User: A binder for this target has to cover oily side chains that lie right beside positive charges and exposed loop backbone. Too greasy, and the charges go unanswered; too polar, and the oily patch stays bare. The target is a bacterial SnoaL-like domain-containing protein. Its sequence: MFTSPNPALNANKQVVYRILRELLDAGHWEKADELLSAEYLQHNPNAQSGRDAVVDYFTKVLKVKPQPLPERLNMKIIAVVAESDLVTVLYPRTVRDPKVAGGSYTTTWYDTWRIKDGKAVEHWDPALLGEVPDLR
The binder is an 89-residue minibinder, and the starting design reads: SLLEEIKEKLKELKEMEEENKKKGKEGSKNDLMLKIVIKFFEDYYEDLKEFLEKYKDSEDFEEKYKEFKEYIKNSYPHLFGGFGFMNFN

A model of the two together, with the target as the first chain:
């Protein structure tokens, strides 16, 4: 999923693969300088822009510790699409059904990153302001 | 136990939430994200508790536990990796 016969798109997909695997799944935030730009413009209304802000959040607030790199990503992925300087990852999302006690339904989440010079410089997702995950 | 680990994490996160309130940072972007993560762990705790009550003595516990973990992962694939780094073993 994270490859392309086009060398430029392949390189961009590989940056995203490393973000998911090394930063998000395995907590190797010391590698953030290789993968995220200093400005890292964040369009999620709940999150602060900047590489330092995201690193501080995971290392100082969540206190994430580095773990061995996984053989497979923790996330279930529907698709990885690359075009121009953008890479989009689609995921299944399970949401509580408010009309059914103990019930849930599946919808879709995405992440889109803009890649420049081997680093993610910009990020989008469909989050709404104050949106809280709903497992129940 | 995993339930106690989640409970200790929740205590830590809620203390940080209270610190934000004291520093006048309630409602900031970092505080909004913190509230999202707290809600995840609260829901995870309750779901895990219910799962264990139902399946702890089941012959197919390991299979059911794999299904439960997939359900949890699919609930948060879009959240900032905070759940992908946790070792639940």
How does it meet the site?

Model: Mostly with its second helix. Binder Leu32, Met33 and Ile36 cover target Asn46, Tyr57 and Pro133, while binder Asp47 and Glu50 form salt bridges with target Arg136. The third helix works along target Thr94, Leu135 and Met75. All of this, structures and binding effects alike, is estimated by computer modeling and has not been tested in the lab.

User: Take V37A with S75K. Val37 packs on target Leu62, and Ser75 on target Leu135. What happens?

Model: The pair is predicted to boost binding, so this design becomes the current lead. Ala37 keeps only light contact with Leu62 and Tyr57. Lys75 still packs on Leu135 and adds a side-chain hydrogen bond to its backbone, despite sitting near the like charge of Arg136. The longer, polar side chain probably helps, though the two mutations were not separated.

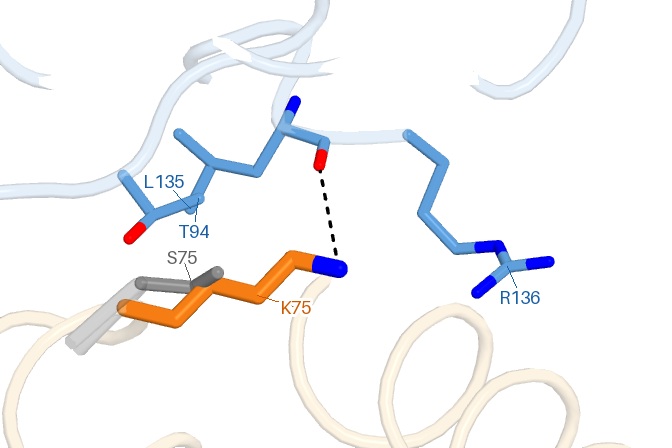
S75K on the binder, old side chain gray and new one orange, near target Thr94, Leu135 and Arg136 in blue. Throughout, dashed lines are the polar contacts of just the one model drawn; the text follows the consensus of the predictions, so the two can differ.

User: On that lead, consider Y71F plus G82Q. Tyr71 packs on target Thr94; Gly82 has no lasting contact.

Model: This design is expected to be a weaker binder, and the lead stays. Phe71 still packs on Thr94, and Gln82 only grazes target Leu24 and Phe58. Meanwhile Lys75 loses its hydrogen bond to Leu135, which may explain part of the drop.

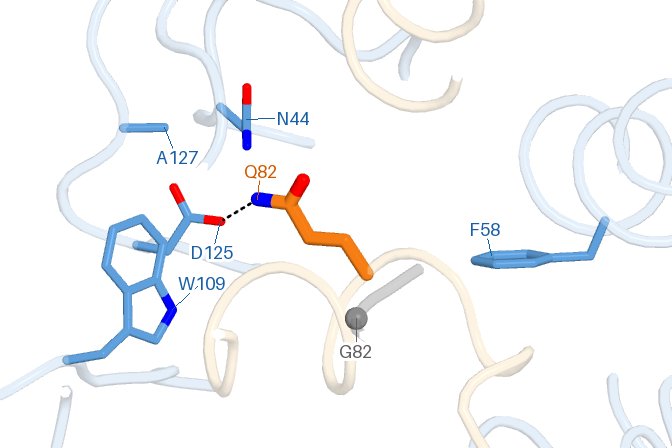
G82Q, with the old binder laid onto the new pose, near target Asn44, Phe58, Trp109, Asp125 and Ala127.

User: What about Y76K with G84A? Tyr76 packs on target Leu135, and Gly84 touches nothing steadily.

Model: The score barely distinguishes it from the current lead, which is kept. Lys76 gives up Leu135 for a faint touch on target Arg93, a like charge, and Ala84 adds nothing. The pose shifts, though: binder Asn87 gains a hydrogen bond to the backbone of target Asp25, while His78 loses one to Asp111. Gains and losses may simply offset each other.

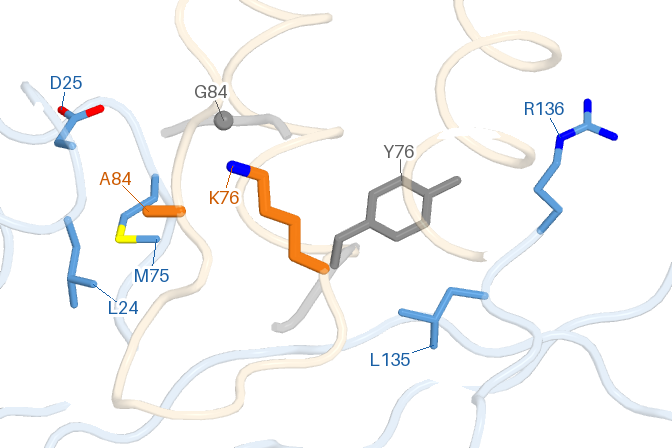
Y76K and G84A, near target Leu24, Asp25, Met75, Leu135 and Arg136.

User: Could position 75 carry a different positive charge? K75R comes with F85L here. Lys75 packs on and hydrogen-bonds to Leu135; Phe85 has no steady contact.

Model: By the score this design is inferior, so Lys75 and Phe85 remain. Arg75 turns to target Asp134, forming a salt bridge, but it also packs against Arg96, another positive charge. The hold on Leu135 is gone, and that loss plausibly outweighs the new bridge. Leu85 stays without contacts.

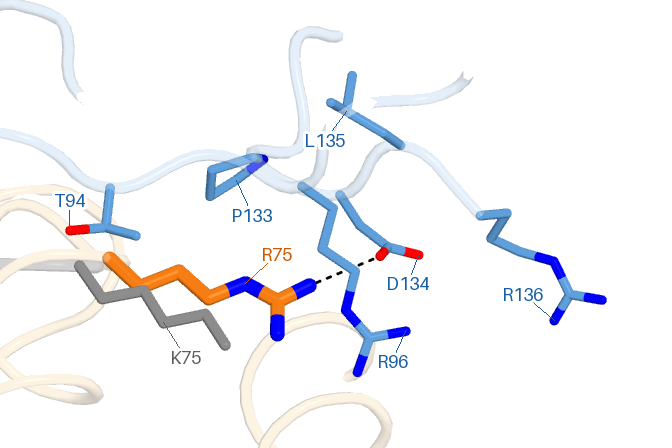
K75R, near target Thr94, Arg96, Pro133, Asp134, Leu135 and Arg136.

User: Now D43E and F85E. Asp43 packs on target Arg136, and Phe85 is still idle.

Model: Binding is predicted to diminish, leaving the current lead in place. Glu43 keeps the negative charge yet loses Arg136, and Glu85 finds no partner. The pose moves as well, with Lys75 and Tyr76 both coming off Leu135. The extra length at 43 may not suit this spot, but the shift makes that hard to judge.

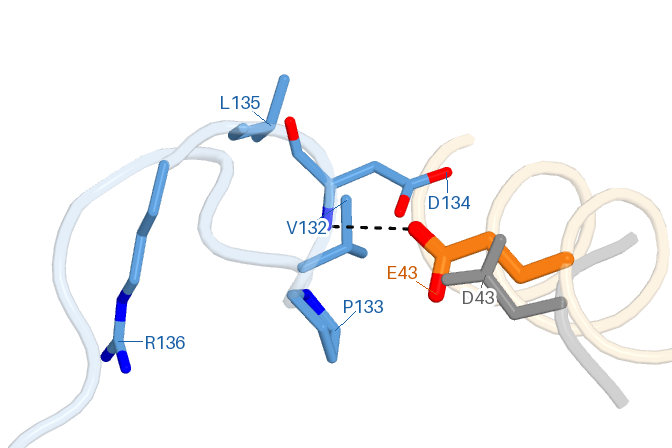
D43E, near target Val132, Pro133, Asp134, Leu135 and Arg136.

User: Try M33L with F80V. Met33 packs on target Asn46, Ala47 and Tyr57, while Phe80 has no steady contact.

Model: The design is expected to be a much weaker binder, and the lead is unchanged. Leu33 actually packs on the same three residues, and Val80 lightly touches Ala47, Tyr57 and Phe58. The losses come elsewhere as the pose shifts: Lys29 leaves Asn46, and Lys75 leaves Leu135. Those contacts alone don't account clearly for so large a fall.

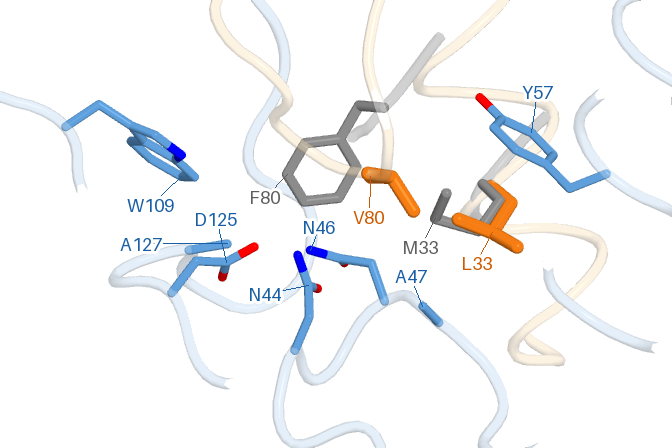
M33L and F80V, near target Asn44, Asn46, Ala47, Tyr57, Trp109, Asp125 and Ala127.

User: D47S and F80W next. Asp47 forms a salt bridge with target Arg136 and packs on it; Phe80 is again without a steady contact.

Model: This one is inferior by the score and is set aside. Ser47 has no charge to offer and no longer contacts Arg136, a likely cost. Trp80, for all its size, reaches nothing steadily. Because the two mutations arrive together, the blame can't be assigned to either.

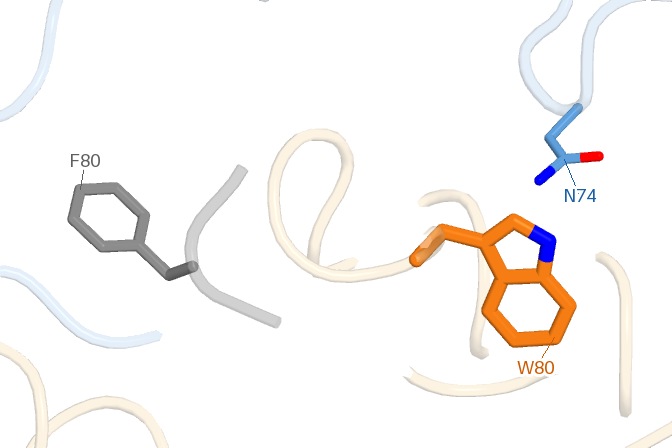
F80W, with the old binder laid onto the new pose, near target Asn74.

User: Suppose the acid at 47 is lengthened instead: D47E, alongside E50Q. Both old residues form salt bridges with target Arg136.

Model: A weaker binder is expected, so both original acids stay in the lead. Glu47 just grazes Leu135, and Gln50, now neutral, makes no steady contact. Both bridges to Arg136 are lost, probably leaving its charge poorly answered. Keeping a negative charge at 47 isn't enough in this pairing.

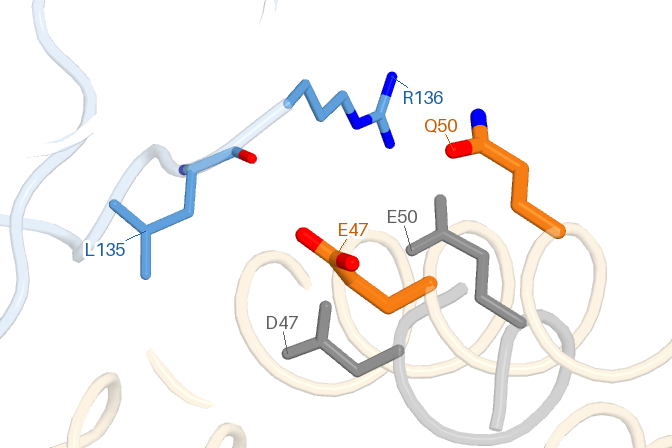
D47E and E50Q, near target Leu135 and Arg136.

User: How about making the middle of helix 2 more polar, with L32Q and I36H? Leu32 lightly touches target Asn46, Leu129 and Gly130; Ile36 packs on Asn46.

Model: Predicted binding diminishes sharply, and the lead holds. The model can no longer place this binder reliably, so there are no new contacts to interpret. One reasonable inference is that these positions need oily side chains, though the pair doesn't show which loss matters more.

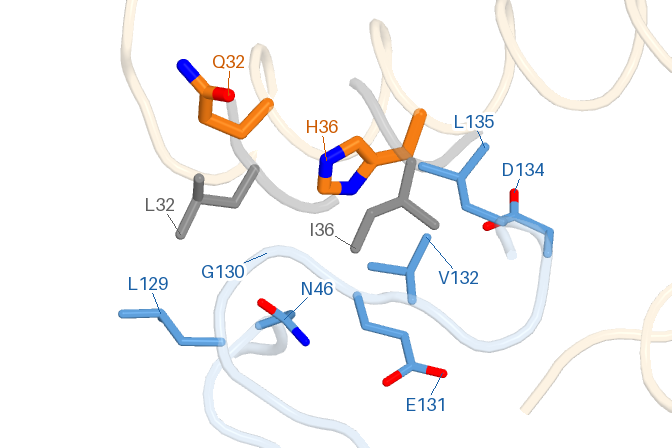
L32Q and I36H, near target Asn46, Leu129, Gly130, Glu131, Val132, Asp134 and Leu135.

User: E12L with Y71F, then. Glu12 forms a salt bridge with target Lys63, and Tyr71 packs on Thr94.

Model: By the score the design is far inferior, and it isn't carried forward. Leu12 has no steady contact, so Lys63 loses its partner, whereas Phe71 packs on Thr94 as before. Losing the charge pair is the likelier problem, but Y71F cannot be cleared, since it has only been seen beside other mutations.

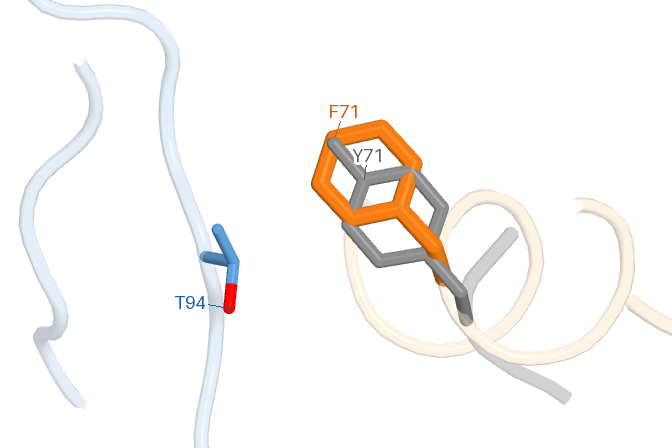
Y71F, near target Thr94.

User: Next, M33Q and G81K. Met33 still covers Asn46, Ala47 and Tyr57; Gly81 makes no steady contact.

Model: Despite striking new contacts, this is predicted to be a weaker binder than the current lead. Lys81 forms a salt bridge with target Asp111, hydrogen-bonds to Tyr91, and packs on Leu20, Leu24 and Met75. Gln33, however, drops Asn46, and Lys29 and Tyr71 lose packing too. A polar side chain at 33 probably suits the oily surroundings poorly.

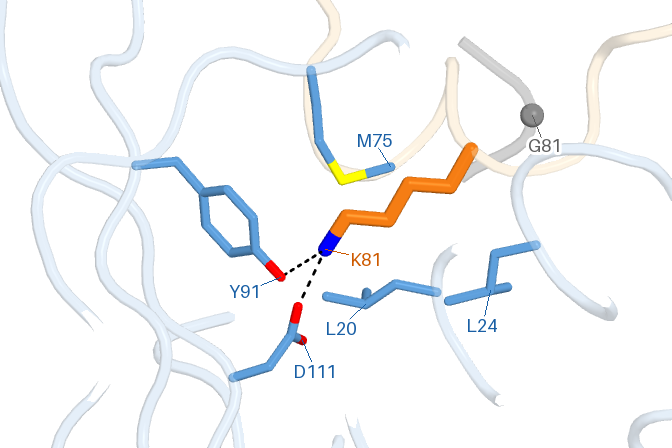
G81K, with the old binder laid onto the new pose, near target Leu20, Leu24, Met75, Tyr91 and Asp111.

User: Would an aromatic serve at 33? Here M33F joins K39L, where Lys39 packs on target Val132.

Model: It is expected to bind much more weakly, so Met33 and Lys39 are retained. Phe33 keeps Ala47 and Tyr57 but not Asn46; Leu39 still packs on Val132. Lys75 and His78 each lose a hydrogen bond to the target. Phenylalanine's bulk may fit badly, but the K39L change is tangled up in the result.

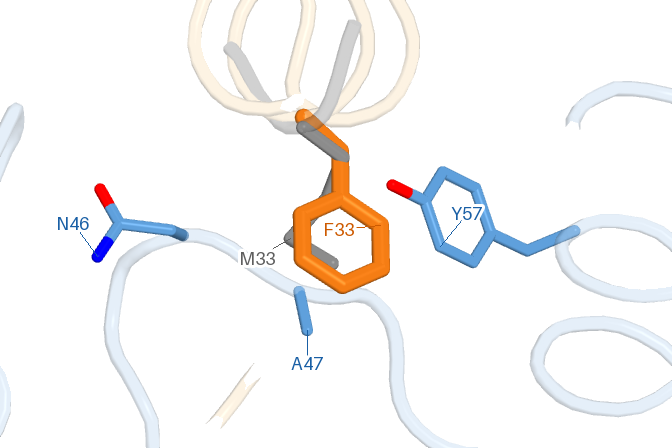
M33F, near target Asn46, Ala47 and Tyr57.

User: Consider N74E and L79W. Asn74 packs on target Lys76 and hydrogen-bonds to its backbone, while Leu79 only brushes Tyr57.

Model: This design is superior by the score and becomes the current lead. Glu74 still packs on Lys76 and now forms a salt bridge with it, a natural match of opposite charges. Trp79 lightly touches Leu24 and Phe58. Tyr71 and Pro77 lose some packing, so the gain isn't free, and the two mutations share the credit.

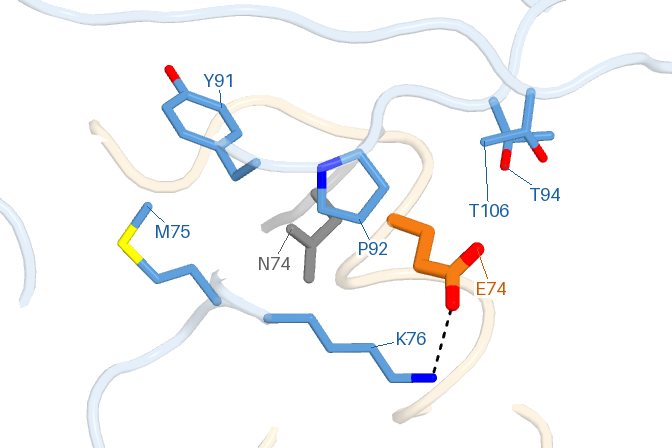
N74E, near target Met75, Lys76, Tyr91, Pro92, Thr94 and Thr106.

User: With Trp79 now in the lead, what do W79Q and G82Q do? Trp79 lightly touches Leu24 and Phe58; Gly82 has no steady contact.

Model: Binding is predicted to diminish strongly, and Trp79 and Gly82 stay. Gln79 brushes Pro133 and Leu135 instead, and Gln82 takes up faint contact with Leu24 and Phe58. Phe40 meanwhile comes off Pro133 and Leu135. Swapping aromatic surface for polar groups beside oily residues is a plausible cost.

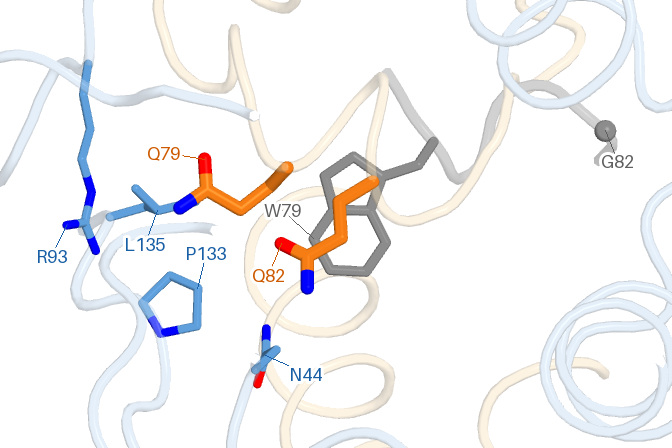
W79Q and G82Q, with the old binder laid onto the new pose, near target Asn44, Arg93, Pro133 and Leu135.

User: E46W removes an acid that packs on target Arg136, and P77V replaces a proline lightly touching Arg93. What does that pair do?

Model: It is expected to be a much stronger binder, and it takes over as the current lead. Trp46 still packs on Arg136, and Val77 packs on Met75. The pose shifts, with Lys9 gaining contacts at Val61 and Leu62 while Phe40 loses its own. Trp46's broad aromatic surface may suit Arg136 while nearby acids answer the charge, but neither mutation is isolated.

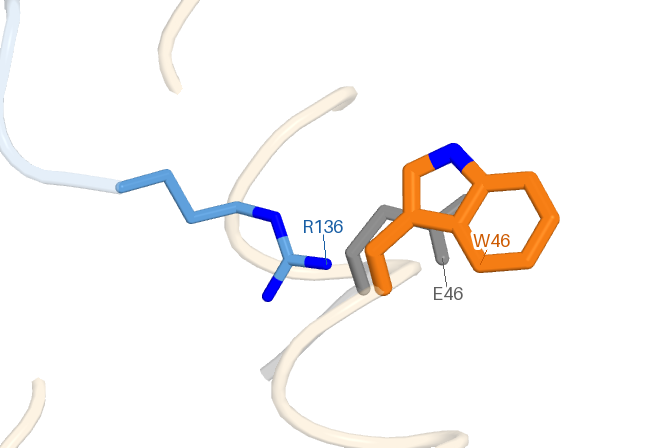
E46W, with the old binder laid onto the new pose, near target Arg136.

User: On this lead, H78N and F80A. His78 packs on target Tyr91, Arg93 and Trp109 and hydrogen-bonds to the backbone of Pro92; Phe80 now packs on Leu62.

Model: The design is far inferior by the score, so the lead is untouched. Asn78 hydrogen-bonds to the backbone of Lys76 and Pro92 but packs only on Tyr91, and Ala80 contacts nothing steadily. Lys9 also leaves Val61 and Leu62. The smaller side chains likely bury less surface, which extra hydrogen bonds don't repay.

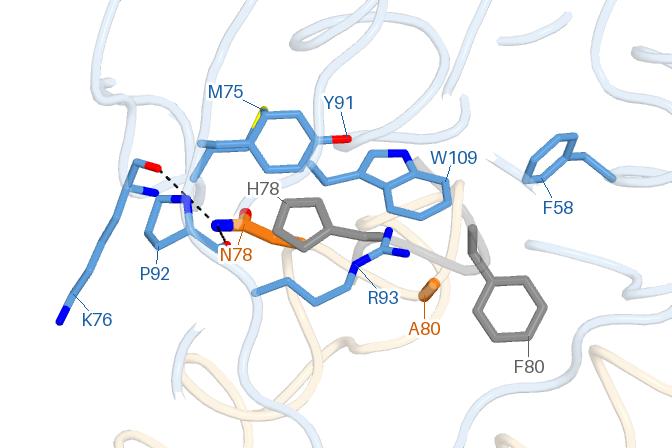
H78N and F80A, near target Phe58, Met75, Lys76, Tyr91, Pro92, Arg93 and Trp109.

User: And E50A with F88M? Glu50 forms a salt bridge with Arg136; Phe88 lightly touches target Leu62, Lys63, Val64 and Lys65.

Model: A much weaker binder is expected, and the lead stands. Ala50 makes no contact, and Met88 keeps its light touches except the one on Lys65. Lys39 also loses its hydrogen bond to the backbone of Pro133. Removing the charge opposite Arg136 is a likely part of the cost.

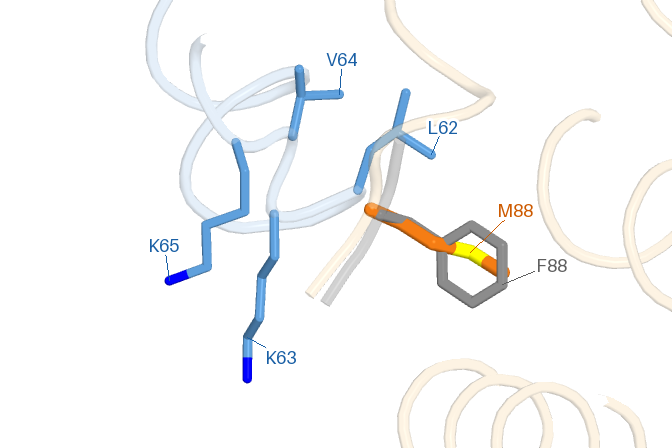
F88M, near target Leu62, Lys63, Val64 and Lys65.

User: Which design is best overall, and what does this target want from a binder?

Model: The best is the one that introduced E46W and P77V, which also carries V37A, S75K, N74E and L79W. It is predicted to bind far better than the start. Its sequence: SLLEEIKEKLKELKEMEEENKKKGKEGSKNDLMLKIAIKFFEDYYWDLKEFLEKYKDSEDFEEKYKEFKEYIKEKYVHWFGGFGFMNFN

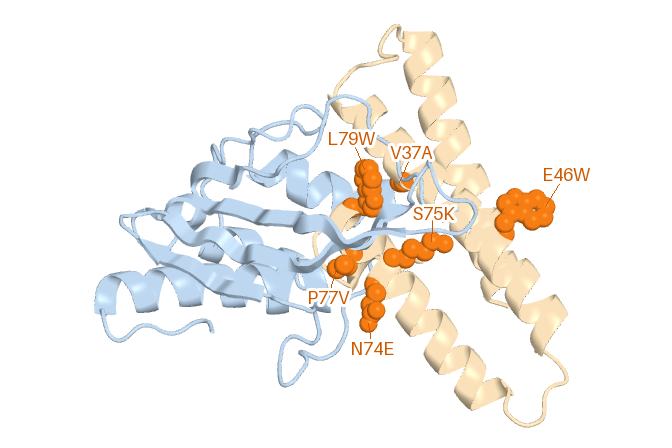
The whole final complex, target pale blue and binder pale orange, with side chains that differ from the start as orange spheres.

The predictions favor an oily center on helix 2. Leu32 and Ile36 are best left oily, and Met33 outperforms leucine, glutamine and phenylalanine, though each was tried beside another mutation. Around target Arg136, they favor acids at 47 and 50, with aspartate rather than glutamate at 47, and tryptophan at 46 fits alongside them. Glu12 facing Lys63 and Glu74 facing Lys76 follow the same rule of opposite charges.

On helix 3, position 75 favors lysine, which holds Leu135, over arginine. His78 and Phe80 appear to need their ring-bearing side chains, and tryptophan at 79 looks better than glutamine. Position 76 seems more forgiving, since lysine there, paired with G84A, cost little.

What to avoid is polar substitution in the oily center, loss of acids facing the target's positive charges, and glutamine at 82, which appears only in weaker designs. New contacts are no guarantee either: Lys81 gained several, yet its design still scored worse. Since nearly every verdict covers a pair of mutations, these are leanings to test one at a time.